# Fitting a Helical Minibinder to an Archaeal PIN Domain

A protein surface that mixes greasy and charged groups poses a double problem: a binder has to cover the hydrocarbon without stranding the charges away from water. The target here, a PIN domain-containing protein from Archaea, presented such a site, formed mostly by helices.

Target sequence: MIVIDASAIAKYILKEEGWEHLEQYLAMGPVSVDHALLEVTNAVWKHFVLYEWVDKEIAEKMFRAIDLLPNVIPFERFQGYLKEAREIAVECRISVYDSLYISQARKYGTLLTSDKKQGKIAEGLGINVIFI

Starting binder, 93 residues: KDDDDDDDDDEEKRKRLSSAEFDFDLVMDLIRLVFIFLIAYKRNGKISDSVYPRMVARLLAVRREFIDNGAYTFEEVMDALEEILKELRKKAQ

The two are predicted to dock like this:
Amino acid sequence: MIVIDASAIAKYILKEEGWEHLEQYLAMGPVSVDHALLEVTNAVWKHFVLYEWVDKEIAEKMFRAIDLLPNVIPFERFQGYLKEAREIAVECRISVYDSLYISQARKYGTLLTSDKKQGKIAEGLGINVIFI
Amino acid sequence: KDDDDDDDDDEEKRKRLSSAEFDFDLVMDLIRLVFIFLIAYKRNGKISDSVYPRMVARLLAVRREFIDNGAYTFEEVMDALEEILKELRKKAQ
Repeated sequence: MIVIDASAIAKYILKEEGWEHLEQYLAMGPVSVDHALLEVTNAVWKHFVLYEWVDKEIAEKMFRAIDLLPNVIPFERFQGYLKEAREIAVECRISVYDSLYISQARKYGTLLTSDKKQGKIAEGLGINVIFI
Repeated sequence: KDDDDDDDDDEEKRKRLSSAEFDFDLVMDLIRLVFIFLIAYKRNGKISDSVYPRMVARLLAVRREFIDNGAYTFEEVMDALEEILKELRKKAQ
């Protein structure tokens, strides 16, 4: 089973370059942690409020699309991964947020990410990584 | 008059992410995602052989109303997709 992290979900929602390549992996029925919804929502907020790359109407539609995601992607509670995630975060010197997905991917075997640094760390831990 | 008006990244990004173009791309992706989810449910035995064709027919109708007839707004498509997914979960084992 594939773990999809917030960077890849955000790529899909924000239509970042290469987002089309995500469709094949979304077809495989990926899983994530519920914290990803917060991270992707904040990414849309940044694009509207901080970067001003999208207008309010587009941002509202992106938020609406995020609301649909729990109906198609299983979001597991991050609390189940938190203990291992903090160990990974300390050891690998990465954020606890990124470590949630690495911990989940250790359970499921594969991480789908658009974050090259996170992906390389996951590979170093023996996780199969799909870079998108 | 510097970079603000002539080749403004904000204006270019707004044009690239215009509501109409964004709506079409996002809706088509979400319809496809729901199709993918239906196929996974059928393949895994979570819905019956009688439920699957009806859900596919509903999803195809939403796509037709959006693409061909222009009858659905973005919000109407999103509401229709959400209703399909809610019904799917009710009928799933």

Nothing was measured at the bench, and every structure and outcome below is a computed prediction.

The binder met the target with helices 1 and 3. Helix 1 ran from target I58 and K61 across to target W19 and E23, while helix 3 lay along target R64, L68 and N71. Each round applied one or two edits to the baseline, the best binder so far.

## 1. D23W

Carrying D23W, the binder was predicted to bind worse than the baseline. Its D23, on helix 1, had formed a salt bridge with target K61. Tryptophan removed that charge and added a bulky ring, but the complex could not be modelled reliably, so the ring's contacts remained unknown. D23 stayed.

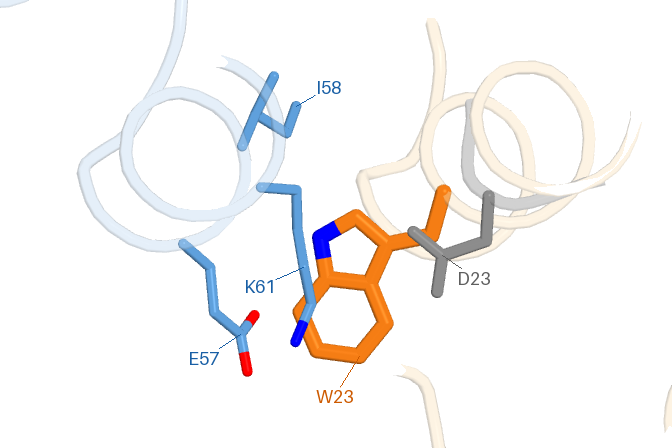
D23W near target E57, I58 and K61, with the old side chain gray, the new one orange and target residues blue. Throughout, dashed lines are the polar contacts of just the one model drawn; the text goes by what most predictions agree on, which may be fewer bonds.

## 2. D23T/D29N

The predicted outcome of D23T/D29N was a much more stable complex. Binder T23 still lay against target K61, with a hydrogen bond replacing the salt bridge. Farther along helix 1, N29 kept contact with target W19 but gave up the aspartate's links to target Y12 and K15. It also removed a negative charge close to target E23.

Relief of that repulsion may have helped, as may new packing of binder L26 on target K61 and binder L33 on target Y12. The two edits could not be credited separately, and both entered the baseline.

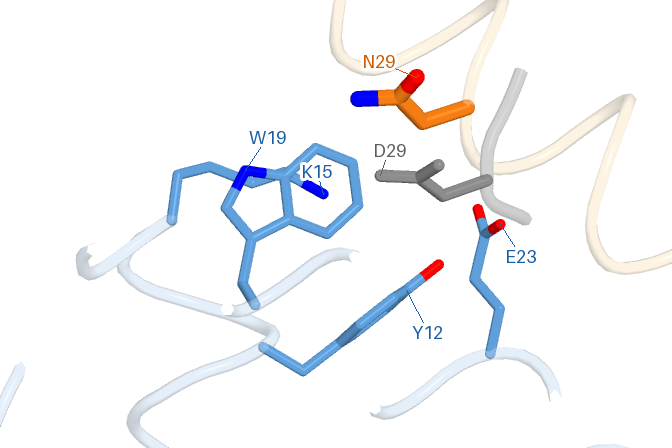
D29N with target Y12, K15, W19 and E23.

## 3. T23Q

T23Q, within the binding region, was predicted to disfavor binding. The glutamine lost the hydrogen bond to target K61 and only grazed that residue and target E57 and I58. Polarity alone was apparently insufficient, perhaps because a long, flexible side chain positions its polar tip less well. T23 was retained.

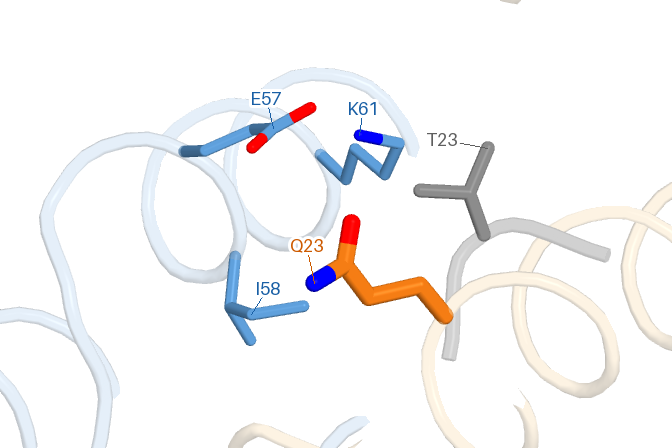
T23Q beside target E57, I58 and K61.

## 4. T23F

The T23F variant's predicted affinity sank far below the baseline. Phenylalanine rested on target K61 but could not replace the hydroxyl's hydrogen bond. Binder L33 also left target Y12, despite gains at binder N29 and L30. With glutamine also faring poorly, the position seemed to suit a short polar residue, and T23 remained.

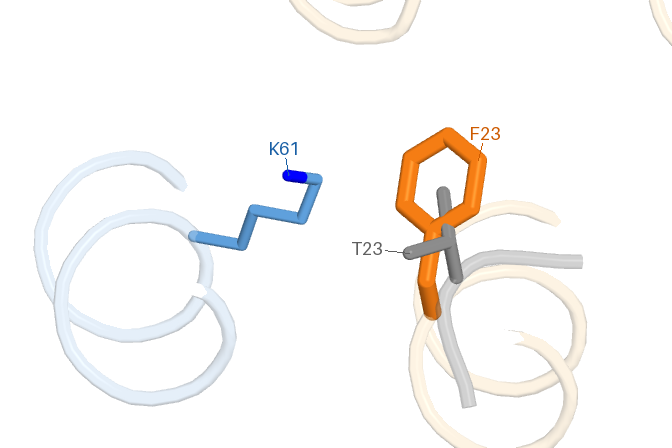
T23F and target K61.

## 5. F22Y/L85V

Carrying F22Y/L85V, the binder was expected to bind less well. On helix 1, Y22 preserved the ring's packing against target K15, I58 and M62 and added a hydrogen bond to the backbone of target I13. On helix 3, the shorter V85 touched target N71 but no longer reached V72. Lost hydrophobic contact or the cost of burying a hydroxyl could have been responsible. Neither edit was kept.

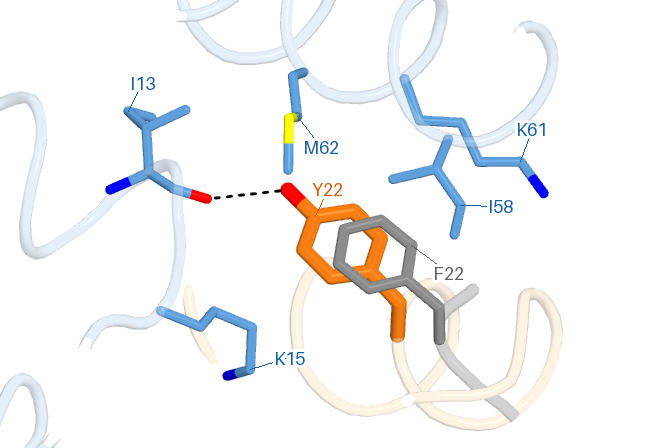
F22Y among target I13, K15, I58, K61 and M62.

## 6. R89K

R89K left the computed stability of the complex about unchanged. The arginine, near the end of helix 3, had leaned on target N71, whereas lysine merely brushed target P70 and N71. That contact appeared to contribute little, and the baseline kept R89.

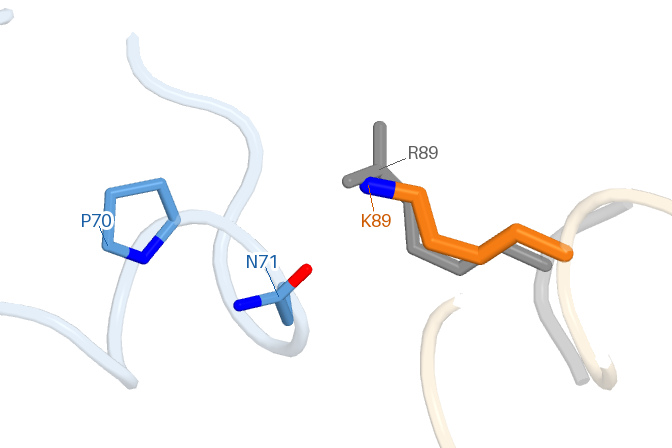
R89K near target P70 and N71.

## 7. M78F

In the model, M78F strongly disfavored binding. Like the methionine, the new ring on helix 3 packed against target R64 and L68, and it also reached target D67. However, binder E82 lost its salt bridge to target R64. A rigid ring may have disturbed an arrangement that flexible methionine accommodated, so M78 stayed.

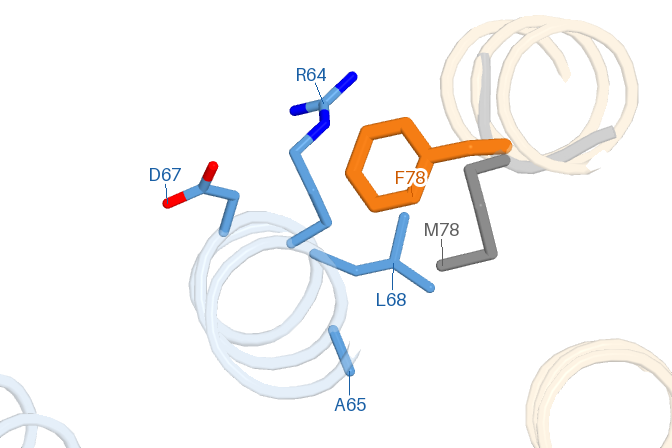
M78F with target R64, A65, D67 and L68.

## 8. F37W/M78S

The F37W/M78S variant's computed affinity fell well below the baseline. On helix 1, W37 kept target V72 but lost target L26, while the small S78 kept target R64 but lost L68. Binder L33 also separated from target Y12. Both edits thinned the hydrophobic contact, a plausible cause of the decline, and both were discarded.

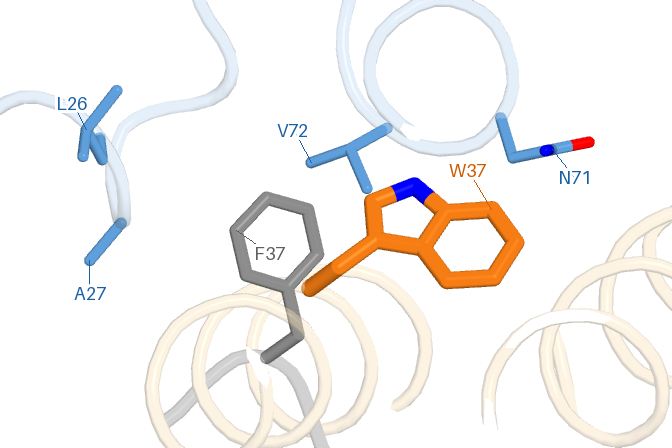
F37W near target L26, A27, N71 and V72.

## 9. R16H/N29E

With R16H/N29E, the binder was predicted to bind more weakly. Binder position 16, on helix 1, had no lasting target contact before or after. E29 kept target W19 and added a hydrogen bond to target Y12 and a salt bridge to target K15. These gains did not explain the result, although restoring an acid in the vicinity of target E23 may have carried a cost. The pair was dropped.

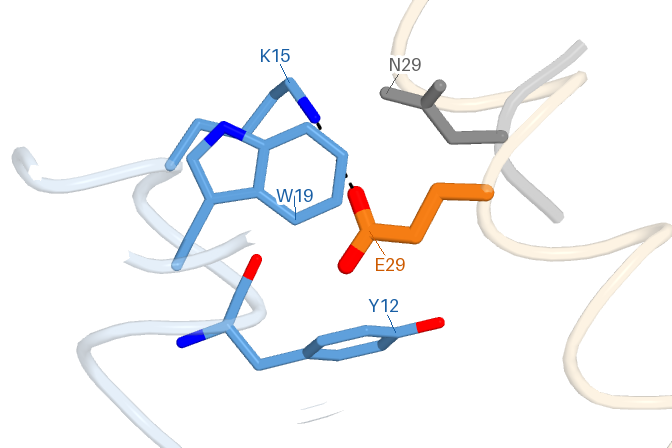
N29E with target Y12, K15 and W19.

## 10. R32D

The modelled outcome of R32D was a severely destabilized complex. Binder R32, on helix 1, had packed against target E23 and formed a salt bridge with it. The short, negative aspartate held no contact, and binder L33 lost target Y12 as well. This single edit pointed to the value of a long, positive side chain, and R32 was retained.

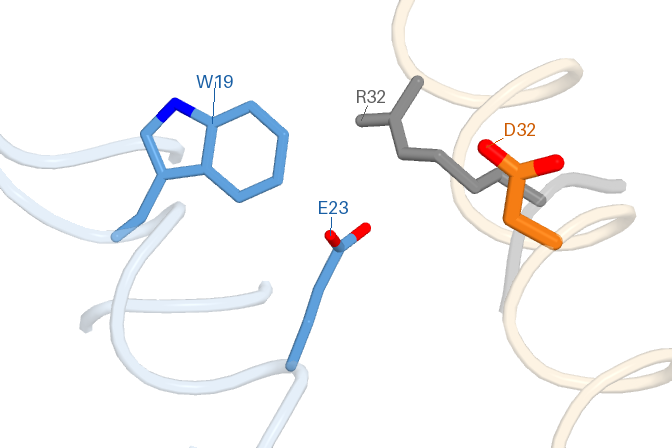
R32D near target W19 and E23.

## 11. F74L/E75T

F74L/E75T, within the binding region of helix 3, was computed to disfavor binding heavily. Binder F74 had covered target K61 and R64, and binder E75 had paired with the charge of R64. The edits removed both the ring and the acid, but no trustworthy arrangement of the complex emerged to show what followed. The baseline stood.

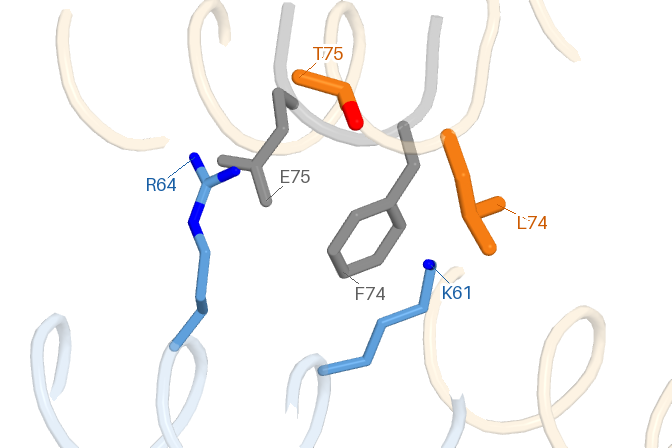
F74L/E75T with target K61 and R64.

## 12. R32D/E75L

The R32D/E75L variant's expected affinity dropped far below the baseline. Binder D32 now put a negative charge close to target E23, while L75 touched target R64 without the former salt bridge. R32D alone had already produced a large predicted loss, so the effect of E75L remained uncertain. Neither was adopted.

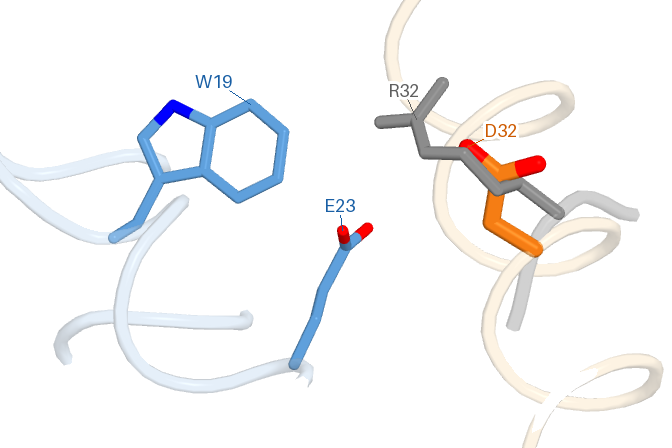
R32D beside target W19 and E23.

## 13. F22H/F74V

Carrying F22H/F74V, the binder was predicted to bind far worse. Binder H22 held target I58 but lost K15 and M62, and binder V74 held target K61 but lost R64. The binder shifted, gaining a few contacts, including a hydrogen bond from its S19 to target D55, but breaking the one from its T23 to target K61. The two phenylalanines may together have held it in register, and both stayed.

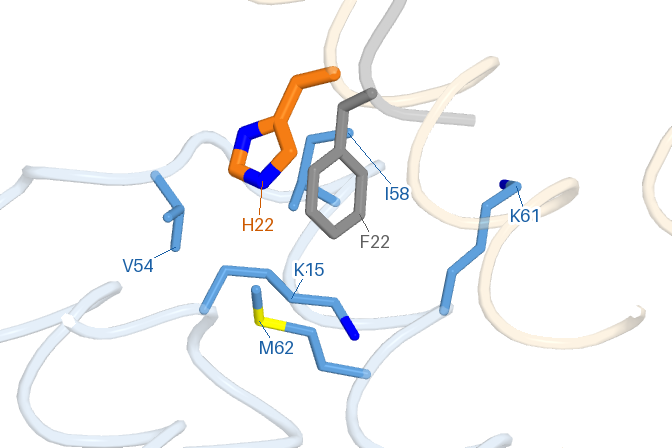
F22H among target K15, V54, I58, K61 and M62.

## 14. F74Y/M78L

F74Y/M78L greatly destabilized the predicted complex. Binder F74 and M78 had both pressed on target R64, with K61 and L68 on either side. An added hydroxyl and a branched chain look like modest changes, yet the binder's placement became too uncertain for contacts to explain the loss. Both edits were set aside.

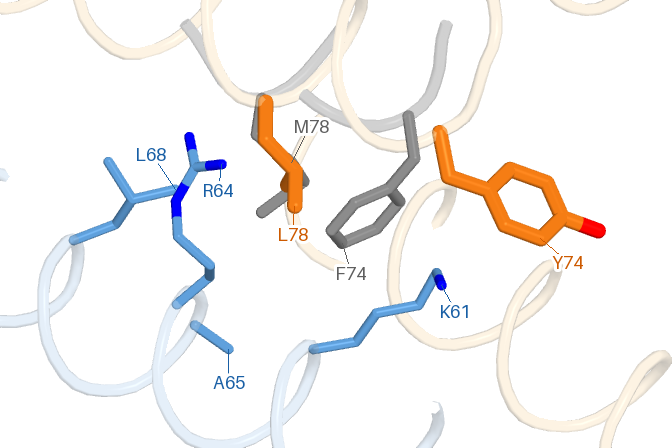
F74Y/M78L near target K61, R64, A65 and L68.

## 15. N29S

N29S, within the binding region, was predicted to favor binding. Asparagine had touched only target W19. Serine kept that contact, packed against target Y12 and hydrogen-bonded to target Y12 and K15, while binder L81 gained contact with target L68. A small hydroxyl could apparently engage these partners without bringing a negative charge near target E23. S29 joined the baseline.

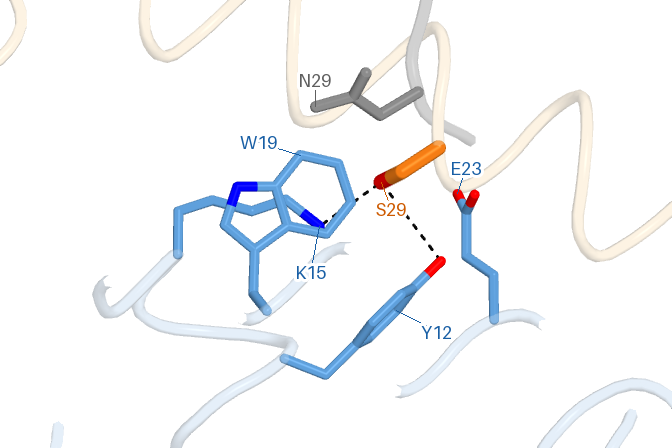
N29S with target Y12, K15, W19 and E23.

## 16. R14F/F74L

The R14F/F74L variant's modelled affinity slipped below the baseline. Binder R14, early in helix 1, had made no persistent contact, whereas F14 reached target H47, W53 and V54, and other new contacts formed nearby. However, binder L74 no longer covered target R64, and binder T23 stopped packing on target K61. The peripheral gains may not have repaid these central losses. Neither edit was kept.

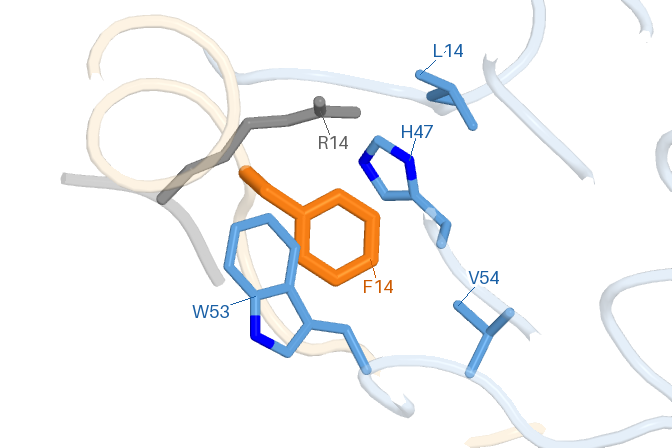
R14F with target L14, H47, W53 and V54, the old binder laid onto the new pose.

## 17. R14V

Carrying R14V, the binder was expected to bind much like the baseline. Valine, like arginine, made no sustained contact with the target, and a new contact between binder E11 and target W53 brought no evident benefit. R14 remained.

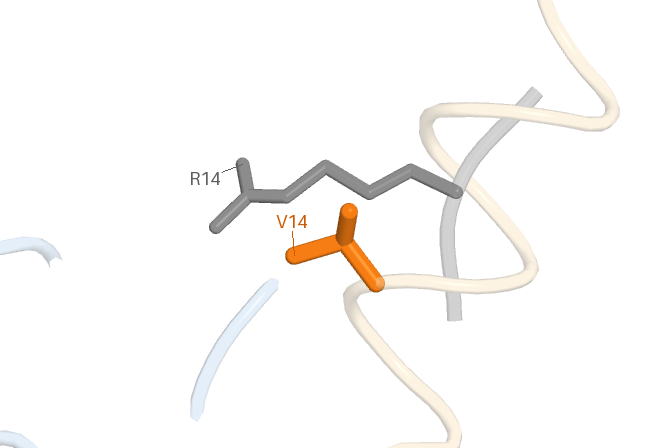
R14V, with the old binder laid onto the new pose and no target residue close enough to be drawn.

## 18. S29N/I36V

The computed outcome of S29N/I36V was a less stable complex. Binder N29 lost the hydrogen bonds to target Y12 and K15, and binder L81 left target L68. V36, on helix 1, still touched target A27 as isoleucine had. Since S29N reversed the gain of round 15, it probably accounted for at least part of the loss. The baseline was unchanged.

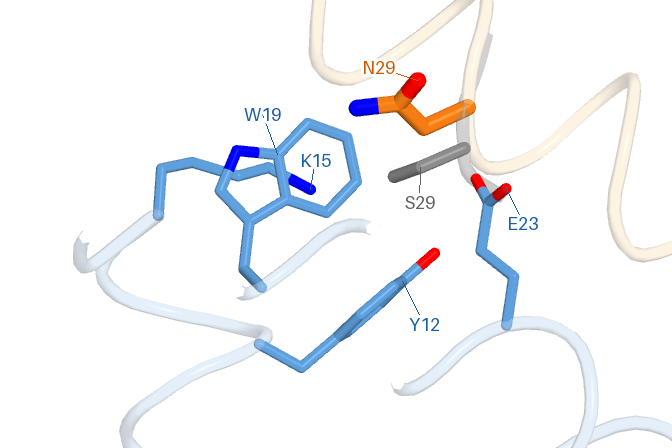
S29N among target Y12, K15, W19 and E23.

## 19. F35G/I36W

F35G/I36W favored binding in the prediction. Binder position 35 had no regular target contact as either residue, but W36 spread from target A27 onto target E23 and L26. Binder M78 gained contact with target L68 as binder E82 lost it, and binder R89 hydrogen-bonded to the backbone of target N71. The indole's broader coverage was a plausible source of the gain, though it was never tested without F35G. Both edits were carried forward.

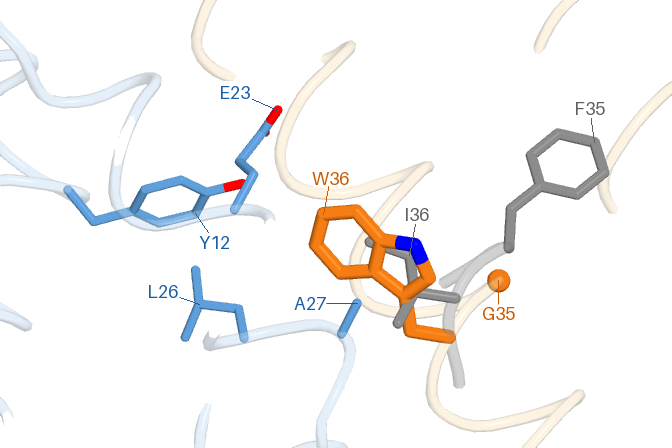
F35G/I36W with target Y12, E23, L26 and A27.

## What the target wants

The best design came from round 19 and differed from the start by D23T/D29S/F35G/I36W. It was predicted to bind far better than the starting binder, with a confidently modelled interface.

Final binder: KDDDDDDDDDEEKRKRLSSAEFTFDLVMSLIRLVGWFLIAYKRNGKISDSVYPRMVARLLAVRREFIDNGAYTFEEVMDALEEILKELRKKAQ

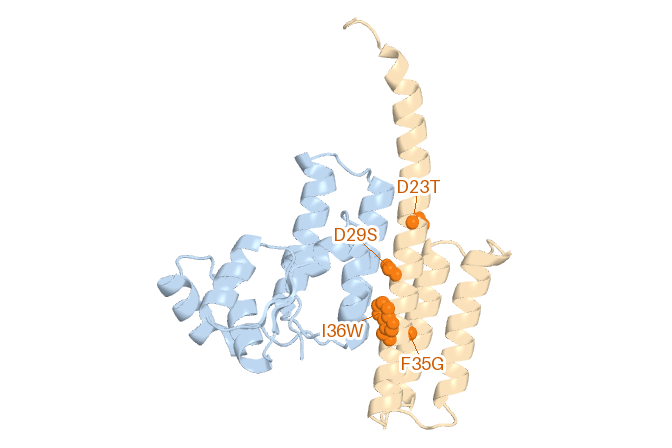
The whole final complex, with the target pale blue, the binder pale orange and side chains that differ from the start shown as orange spheres.

On binder helix 1, the predictions favored small hydroxyl residues at two polar sites: T23 for target K61, and S29 for target Y12 and K15. They also favored the long, positive R32 opposite target E23. Around these lay a hydrophobic face, with F22 on target I58 and M62, W36 over target L26 and A27, and F37 on target V72. The ring preferences rested on paired edits, and binder L26, L30 and L33 were never varied.

On helix 3, the favored arrangement set aromatic F74 and flexible M78 against target R64, whose charge was met by binder E75, D79 and E82. Binder L85 extended the nonpolar contact to target V72. Binder positions 14 and 89 each tolerated a substitution without predicted benefit.

The predictions argued against long or aromatic side chains at binder position 23, an acid at 32 and phenylalanine at 78. Every variant that replaced binder F22 or F74 also lost ground, though always with a second edit. Overall, they favored continuous hydrophobic packing, with polar groups matched to their partners in length as well as charge.